Side-chain replacements in a minibinder for a Roseburia DUF3848 protein

The target is a DUF3848 domain-containing protein from Roseburia, possibly just one domain of it.

Target sequence: MTLNEKVHYEYERFYLDMMRTSKENIFAHSDEIEAKKMLKKAILNKIKNMNEDEVESLLVEDNLLESAYHFLKEARWDNEAESFHQIVSQWLAALLKTDEV

Starting minibinder: SYEKQIAILKEKRAAVKAEIAVVRKKRKAARKKAKKNGKTPKSKAKVEALVQESKKKLKELQGIWEALYKKDVALLLEKAATGEGKKNQ

The two are predicted to dock like this:
Amino acid sequence: MTLNEKVHYEYERFYLDMMRTSKENIFAHSDEIEAKKMLKKAILNKIKNMNEDEVESLLVEDNLLESAYHFLKEARWDNEAESFHQIVSQWLAALLKTDEV
Amino acid sequence: SYEKQIAILKEKRAAVKAEIAVVRKKRKAARKKAKKNGKTPKSKAKVEALVQESKKKLKELQGIWEALYKKDVALLLEKAATGEGKKNQ
């Protein structure tokens, strides 16, 4: 499984789990659904420039998309001046730093 | 049950992740040693052989991790199929 395929599977799993819920609950989580769509695209773009060791480190993470989403929520709460892409870059840097190869 | 099966698969993936971490650490040590002493063609070839052996082992372990991950996805899809009308009806 490639890292691209892994990120796609994570979104599909989230989407399937969300679509099992009520119409009201789906609507209440519309921001999360849209944020995770954007995160998926941003992560897929970041993968293009990753080296083999970085890819290897991320392949064994259970849920990259969820990790990125939680980081995004915390960053936007603390520092609204940073762009979405800056936040995604900071998340990747933090995640790869804790699993130094 | 579903939750018990997910927990078992998660434990198995964690064990494989730990094996991967051991192999990655060994490769890192070999690379560090080469940076220190790897000025001759013979020592470079030794380190490259160790790195390639580690790469082969990591690919094998990642395949095992992936198989466990796909079982997790298959259980979710099965649960979604049986529970699809649960929350929409």

All structures and effects described here come from computation, and none from experiment.

1. What do p.Ala80Val and p.Lys87Pro do to the starting binder? Ala80 grazes target Arg20, and Lys87 has no steady contact. Predicted affinity is essentially unchanged. Val80 packs against that arginine and Pro87 brushes it, apparently adding little. The starting design remains the parent sequence, the best so far, on which the next step builds.

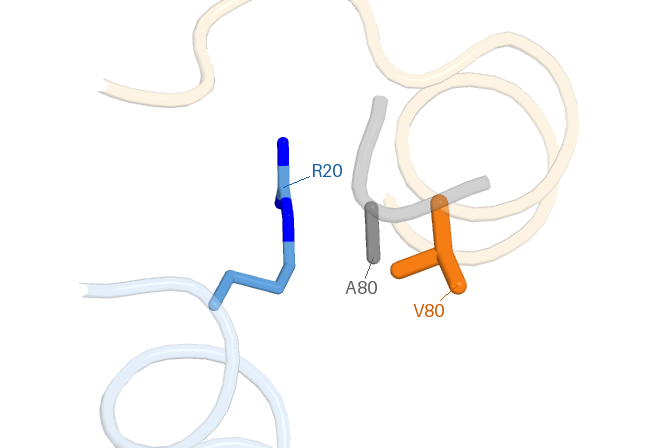
p.Ala80Val beside target Arg20, with the old side chain in gray, the new one in orange and target residues in blue. Dashes in these pictures mark polar contacts in a single prediction; some don't hold up in repeat predictions, and the text doesn't count them.

2. How does the binder respond to p.Leu58Glu with p.Lys87His? Leu58 lightly touches target Glu56, while Lys87 has no lasting partner. Predicted affinity decreases sharply, and both replacements are discarded. The complex cannot be modelled reliably, so any reason is tentative, but Glu58 would bring a negative charge close to an already acidic surface.

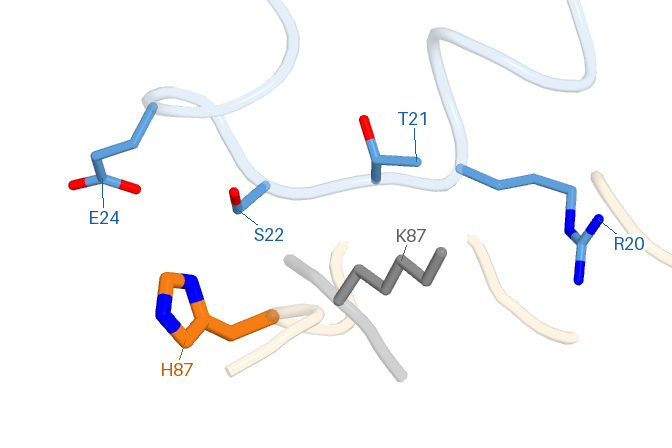
p.Lys87His with target Arg20, Thr21, Ser22 and Glu24.

3. What follows from p.Arg24Leu and p.Glu66Gly? Binder Arg24 forms salt bridges with target Glu56 and Asp99, packs against Glu56 and Ser57, and hydrogen-bonds to the Asp53 backbone. Binder Glu66 rests on target Met1 and hydrogen-bonds to its backbone. The variant is expected to be a much weaker binder and is dropped. Its placement is uncertain, but neither new side chain can supply those polar bonds, and glycine may also loosen the helix.

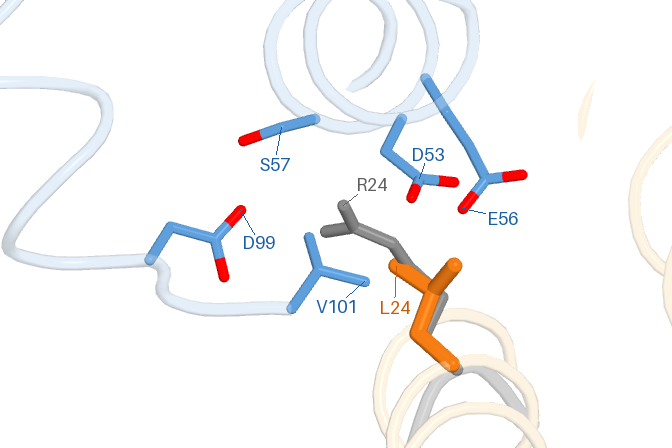
p.Arg24Leu, overlaid on the parent pose, with target Asp53, Glu56, Ser57 and Asp99.

4. What happens with p.Lys17Arg and p.Tyr69Ile? Binder Lys17 lies against target Val60 and pairs with Glu61, while binder Tyr69 packs against target Met1 and Tyr9. Predicted affinity is far lower, so the parent sequence stays. No dependable pose emerges. Since arginine preserves the positive charge, losing the aromatic ring is the more obvious suspect, though the pair does not separate the two effects.

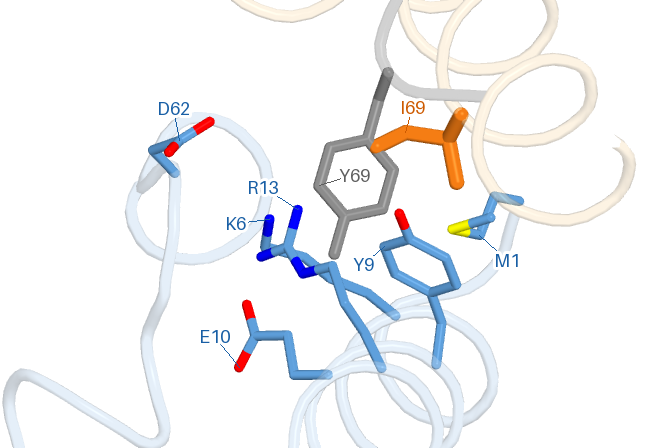
p.Tyr69Ile with target Met1, Lys6, Tyr9 and Arg13.

5. And if p.Tyr69Ile is combined with p.Arg27Tyr? Binder Arg27 makes salt bridges to target Asp53 and Glu56, and Tyr69 covers target Met1 and Tyr9. This variant is greatly inferior by the score and is set aside. Its binding mode is unresolved. Tyr27 has no charge to offer the two carboxylates, which may compound the loss of the ring at 69.

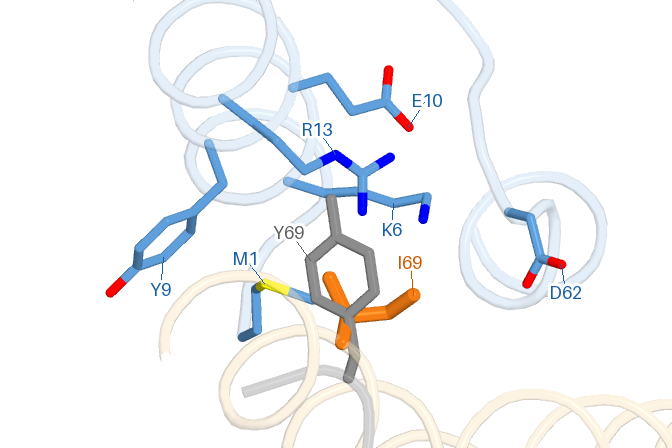
p.Tyr69Ile, overlaid on the parent pose, with target Met1, Tyr9 and Arg13.

6. What is the effect of p.Glu66Arg with p.Asp72Gln? Binder Glu66 holds target Met1 by packing and a backbone hydrogen bond, and binder Asp72 pairs with target Arg13. Predicted affinity decreases steeply, and neither replacement is kept. The model settles on no convincing arrangement. Arginine may be a poor substitute for a hydrogen-bond acceptor near the target's amino terminus, although Gln72 could contribute too.

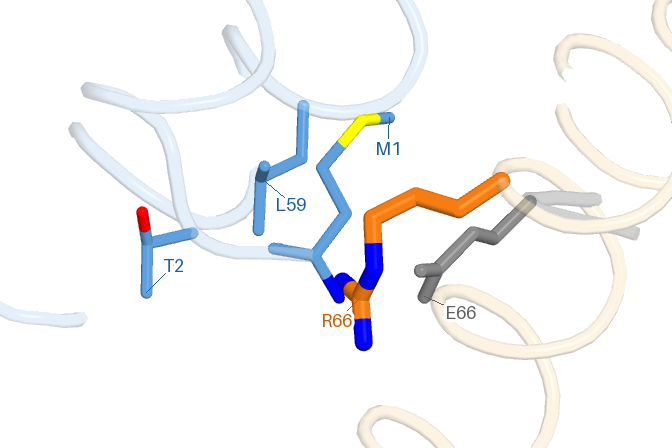
p.Glu66Arg, overlaid on the parent pose, with target Met1, Thr2 and Leu59.

7. Where do p.Arg31Thr and p.Tyr69Glu lead? Binder Arg31 has a salt bridge to target Asp53, and Tyr69 sits on target Met1 and Tyr9. Predicted affinity is lower, and the parent sequence stands. The new contacts cannot be trusted, but threonine cannot form the ion pair and glutamate lacks a broad packing face. Either loss could matter.

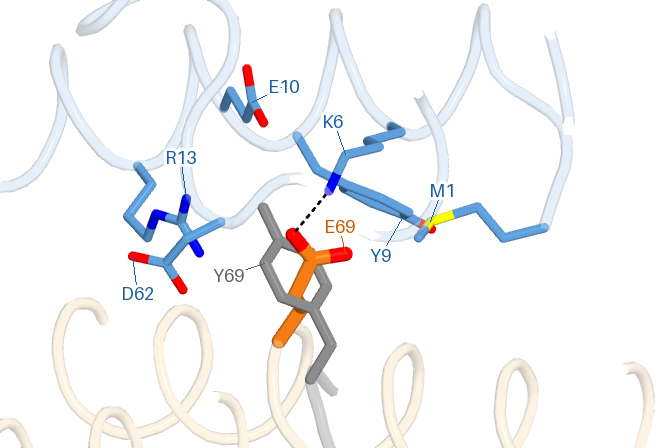
p.Tyr69Glu with target Met1, Lys6, Tyr9 and Glu10.

8. How do p.Arg27Trp and p.Lys28Leu fare together? Binder Arg27 bridges target Asp53 and Glu56, while binder Lys28 leans on target Val101. A much weaker binder is expected, and the pair is rejected. The docking is doubtful. Two positive charges disappear opposite an acidic patch, and as in step 5, an aromatic ring probably cannot stand in for Arg27.

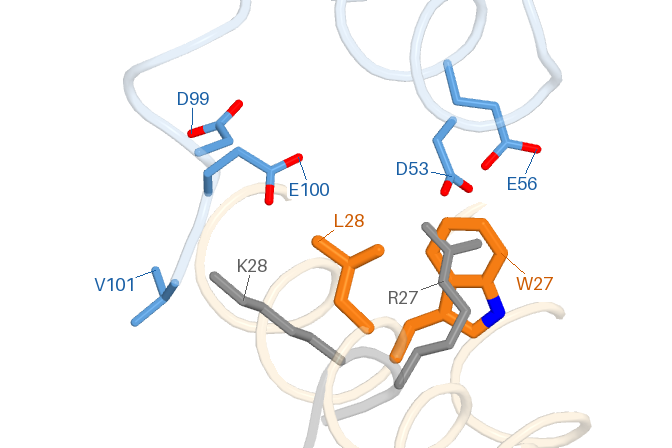
p.Arg27Trp and p.Lys28Leu with target Asp53, Glu56, Asp99 and Val101.

9. What comes of p.Tyr69Ala with p.Asp72Glu? The binder's tyrosine contacts target Met1 and Tyr9, and its aspartate pairs with target Arg13. Predicted affinity is much lower, so neither is retained. There is no trustworthy pose to inspect. Glu72 keeps the charge, whereas Ala69 removes nearly the whole side chain, which again suggests that the ring matters.

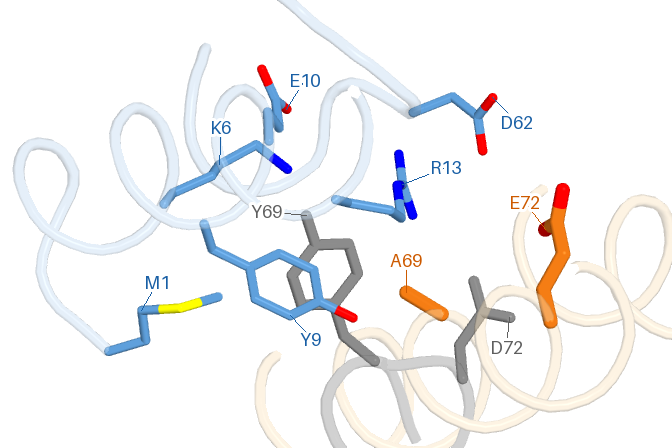
p.Tyr69Ala and p.Asp72Glu with target Met1, Tyr9 and Arg13.

10. What do p.Trp65Ile and p.Ala80Tyr bring? Binder Trp65 spreads across target Val60, Glu61 and Asp62, and Ala80 only skims target Arg20. Predicted affinity decreases greatly, leaving the parent sequence in place. The geometry is uncertain. Isoleucine is probably too small to cover the same stretch, and the bulk of Tyr80 may add a problem of its own.

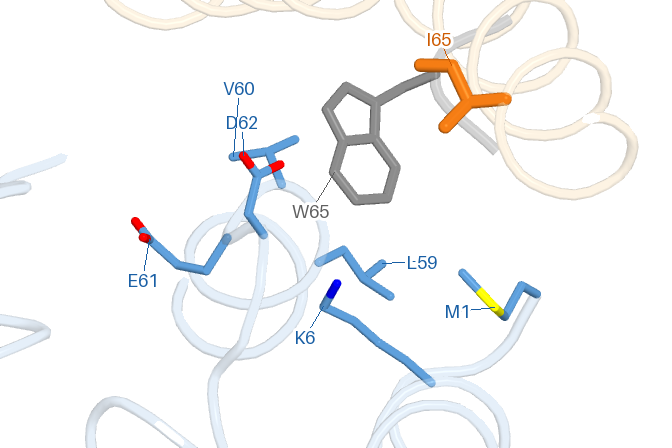
p.Trp65Ile, overlaid on the parent pose, with target Leu59, Val60, Glu61 and Asp62.

11. How about p.Gln62Arg with p.Trp65Phe? Binder Gln62 grazes target Leu59 and Val60, beside the stretch from Val60 to Asp62 that Trp65 covers. The variant is inferior by the score and goes no further. Its pose is unreliable. Phenylalanine offers a smaller ring with no hydrogen-bond donor, and Arg62 would put a charge beside two nonpolar side chains, so both are plausible causes.

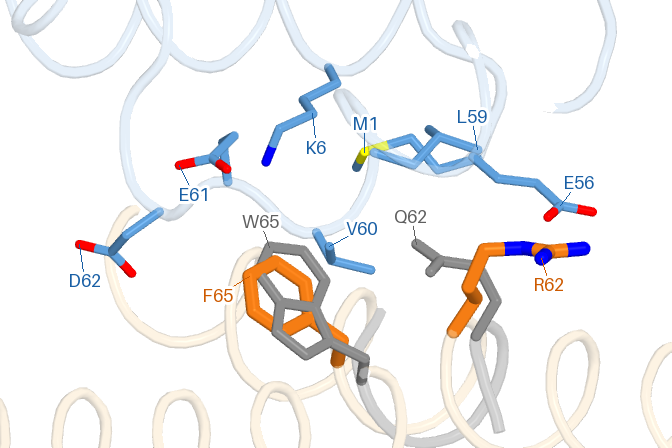
p.Trp65Phe and p.Gln62Arg with target Leu59, Val60, Glu61 and Asp62.

12. What changes with p.Lys28Gly and p.Arg31Ala? Binder Lys28 packs against target Val101, and binder Arg31 pairs with target Asp53. Predicted affinity decreases, and the pair is dropped. Neither small residue keeps a steady hold on the target. The missing contacts and reduced positive charge are likely reasons, perhaps along with glycine's poor helix propensity.

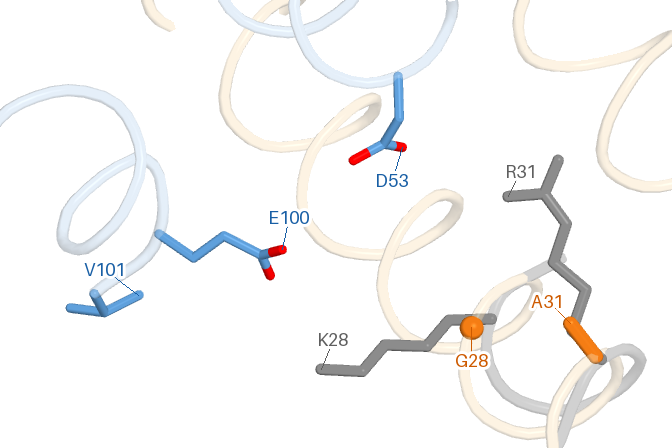
p.Lys28Gly and p.Arg31Ala with target Asp53, Glu100 and Val101.

13. What results from p.Lys10Arg and p.Lys70Arg? These binder lysines just reach target Asp62 and Tyr9, respectively. The variant is expected to be a weaker binder, so the parent sequence is unchanged. Arg10 has no steady contact, Arg70 brushes target Met1, Glu5 and Tyr9, and binder Trp65 gains packing against target Leu59. These small shifts do not explain the decline.

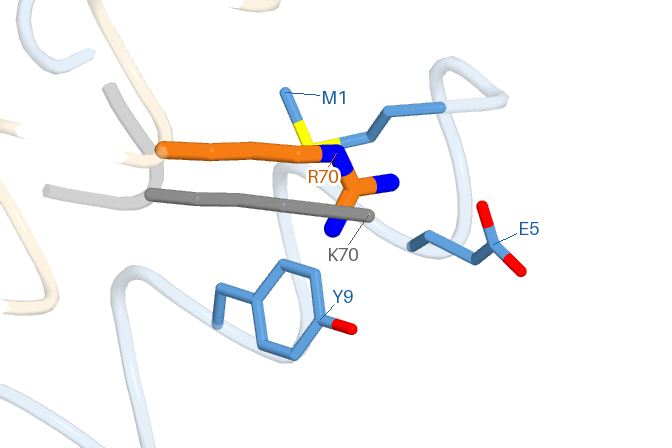
p.Lys70Arg with target Met1, Glu5 and Tyr9.

14. What happens with p.Gln62Ile and p.Leu77Glu? Binder Gln62 makes glancing contact with target Leu59 and Val60, as binder Leu77 does with target Leu16. Predicted affinity is higher, and this variant becomes the parent sequence. Ile62 lightly touches target Glu56, Leu59 and Val60, Glu77 has no steady partner, and binder Lys28 gains a hydrogen bond to the target's Glu100 backbone. Isoleucine may suit the nonpolar patch better than glutamine or arginine, but the contacts are faint and neither replacement is tested alone.

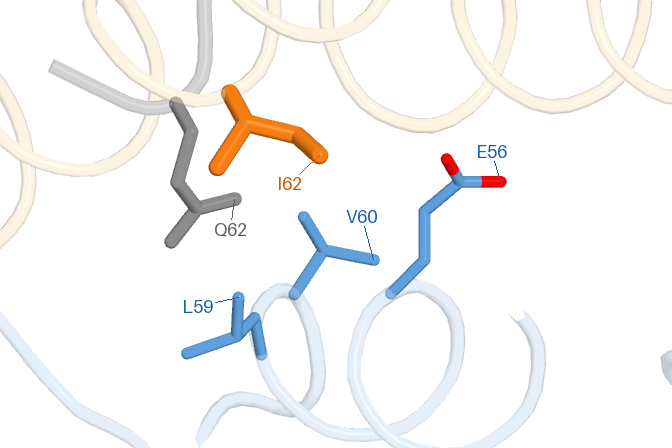
p.Gln62Ile with target Glu56, Leu59 and Val60.

15. How do p.Lys70Leu and p.Asp72Ser affect this new parent sequence? In its model, neither binder Lys70 nor Asp72 touches the target steadily. Predicted affinity increases, and both replacements are carried forward. Leu70 packs against target Tyr9, while Ser72 has no stable contact. Binder Ile62, Tyr69 and Glu77 also gain packing against target Leu59, Tyr9 and Arg13, respectively. A nonpolar side chain probably suits the Tyr9 ring better than a charged one, although Ser72 may share the credit.

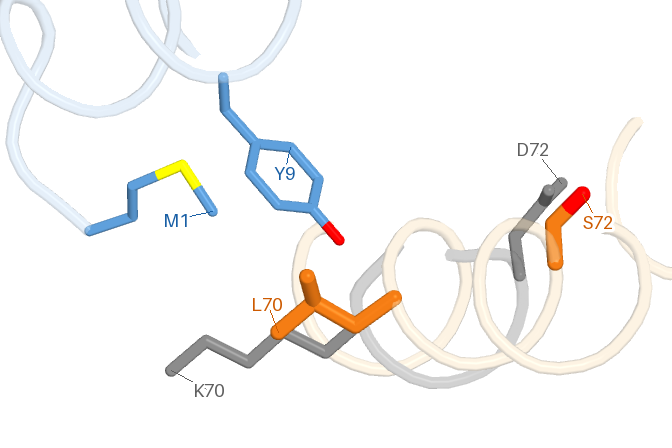
p.Lys70Leu and p.Asp72Ser with target Met1 and Tyr9.

16. What do p.Ile20Val and p.Lys33Glu do? Binder Ile20 now only skims target Val60, and Lys33 has no steady contact. The variant is superior by the score and takes over as the parent sequence. Val20 packs against target Val60, binder Ile62 gains packing against target Glu56, and Glu33 finds no partner. The shorter side chain may let the surfaces settle closer, though an indirect effect of Glu33 is possible.

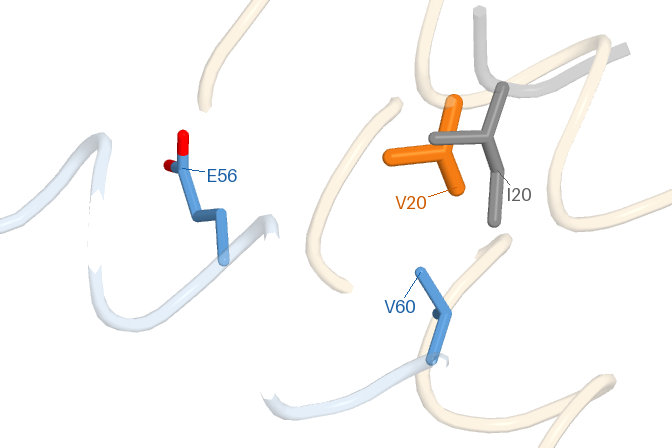
p.Ile20Val with target Glu56 and Val60.

17. What follows from p.Leu58Met with p.Leu70Ala? Binder Leu58 grazes target Glu56, and binder Leu70 lies against target Tyr9. Predicted affinity is far lower, and both are discarded. Met58 packs against target Glu56, Leu59 and Val60, but Ala70 loses contact and the pose shifts. Binder Lys17 and Val20 stop packing against target Val60. Lys17 instead hydrogen-bonds to its backbone and trades target Glu61 for Asp62, while binder Arg24 gains packing against target Glu56. These new contacts seem not to repay the packing lost at Tyr9 and Val60.

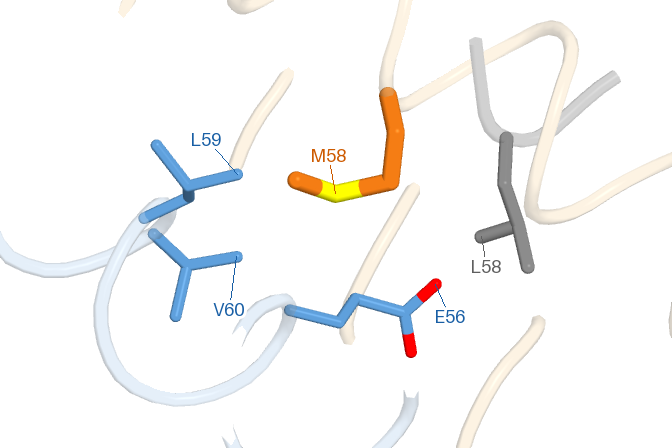
p.Leu58Met with target Glu56, Leu59 and Val60.

18. What is the effect of p.Ala21Gly and p.Arg24Asn? Binder Ala21 has no lasting contact, whereas Arg24 now bridges target Asp53 and Asp99 and packs against Ser57. A much weaker binder is expected, so the parent sequence stays. Asn24 only brushes target Glu56 and Ser57, Gly21 has no partner, and binder Leu58 gains packing against target Glu56. Like leucine in step 3, asparagine probably lacks the reach and charge needed, although both variants also introduce a helix-loosening glycine.

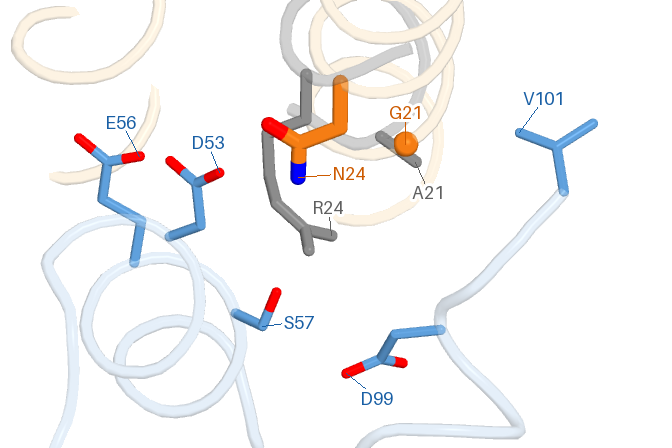
p.Arg24Asn and p.Ala21Gly with target Asp53, Glu56, Ser57 and Asp99.

19. How do p.Tyr69Ile and p.Glu77Gln fare? Binder Tyr69 packs against target Tyr9. Binder Glu77 now rests on target Arg13 and forms salt bridges with Arg13 and Arg20, despite the nearby negative charge of target Asp17. Predicted affinity decreases sharply, and neither is kept. Ile69 merely grazes target Asp62, Gln77 just reaches target Arg20, and binder Ile62 loses its packing against target Glu56. Losing the ring and the ion pairs together probably accounts for the drop.

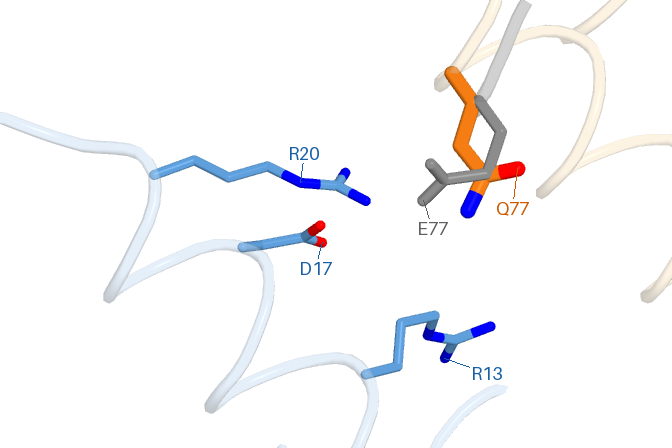
p.Glu77Gln with target Arg13, Asp17 and Arg20.

The best design overall comes from step 16 and carries p.Ile20Val, p.Lys33Glu, p.Gln62Ile, p.Lys70Leu, p.Asp72Ser and p.Leu77Glu. Its interface is modelled with confidence, and its predicted affinity is far higher than that of the starting design.

Final minibinder: SYEKQIAILKEKRAAVKAEVAVVRKKRKAARKEAKKNGKTPKSKAKVEALVQESKKKLKELIGIWEALYLKSVALLEEKAATGEGKKNQ

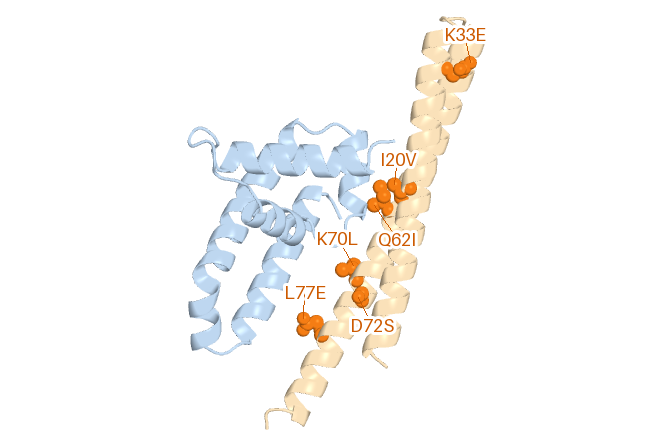
The whole final complex, with the target in pale blue, the binder in pale orange and the side chains that differ from the start as orange spheres.

What does this target want from a binder? On the binder's first helix, the predictions favor long, positive side chains facing the target's acidic residues: Arg13 for target Asp62, Lys17 for Glu61, Arg24 for Asp53 and Asp99, and Arg27 for Asp53 and Glu56. Among them, a compact Val20 fits against target Val60.

On the second helix, they favor nonpolar and aromatic packing: Ile62 against target Glu56 and Leu59, Trp65 across target Val60 to Asp62 with a hydrogen bond to the Val60 backbone, and Tyr69, Leu70 and Val73 around target Tyr9. Two binder glutamates complete this face, Glu66 at target Met1 and Glu77 between target Arg13 and Arg20.

Because the replacements come in pairs, individual effects remain inferences. Still, the predictions argue against removing the binder's positive charge at 24 or 27, giving up the large rings at 65 and 69, shortening Leu70, or replacing Leu58 or Glu66. Keeping a charge or adding a contact does not by itself assure a higher predicted affinity.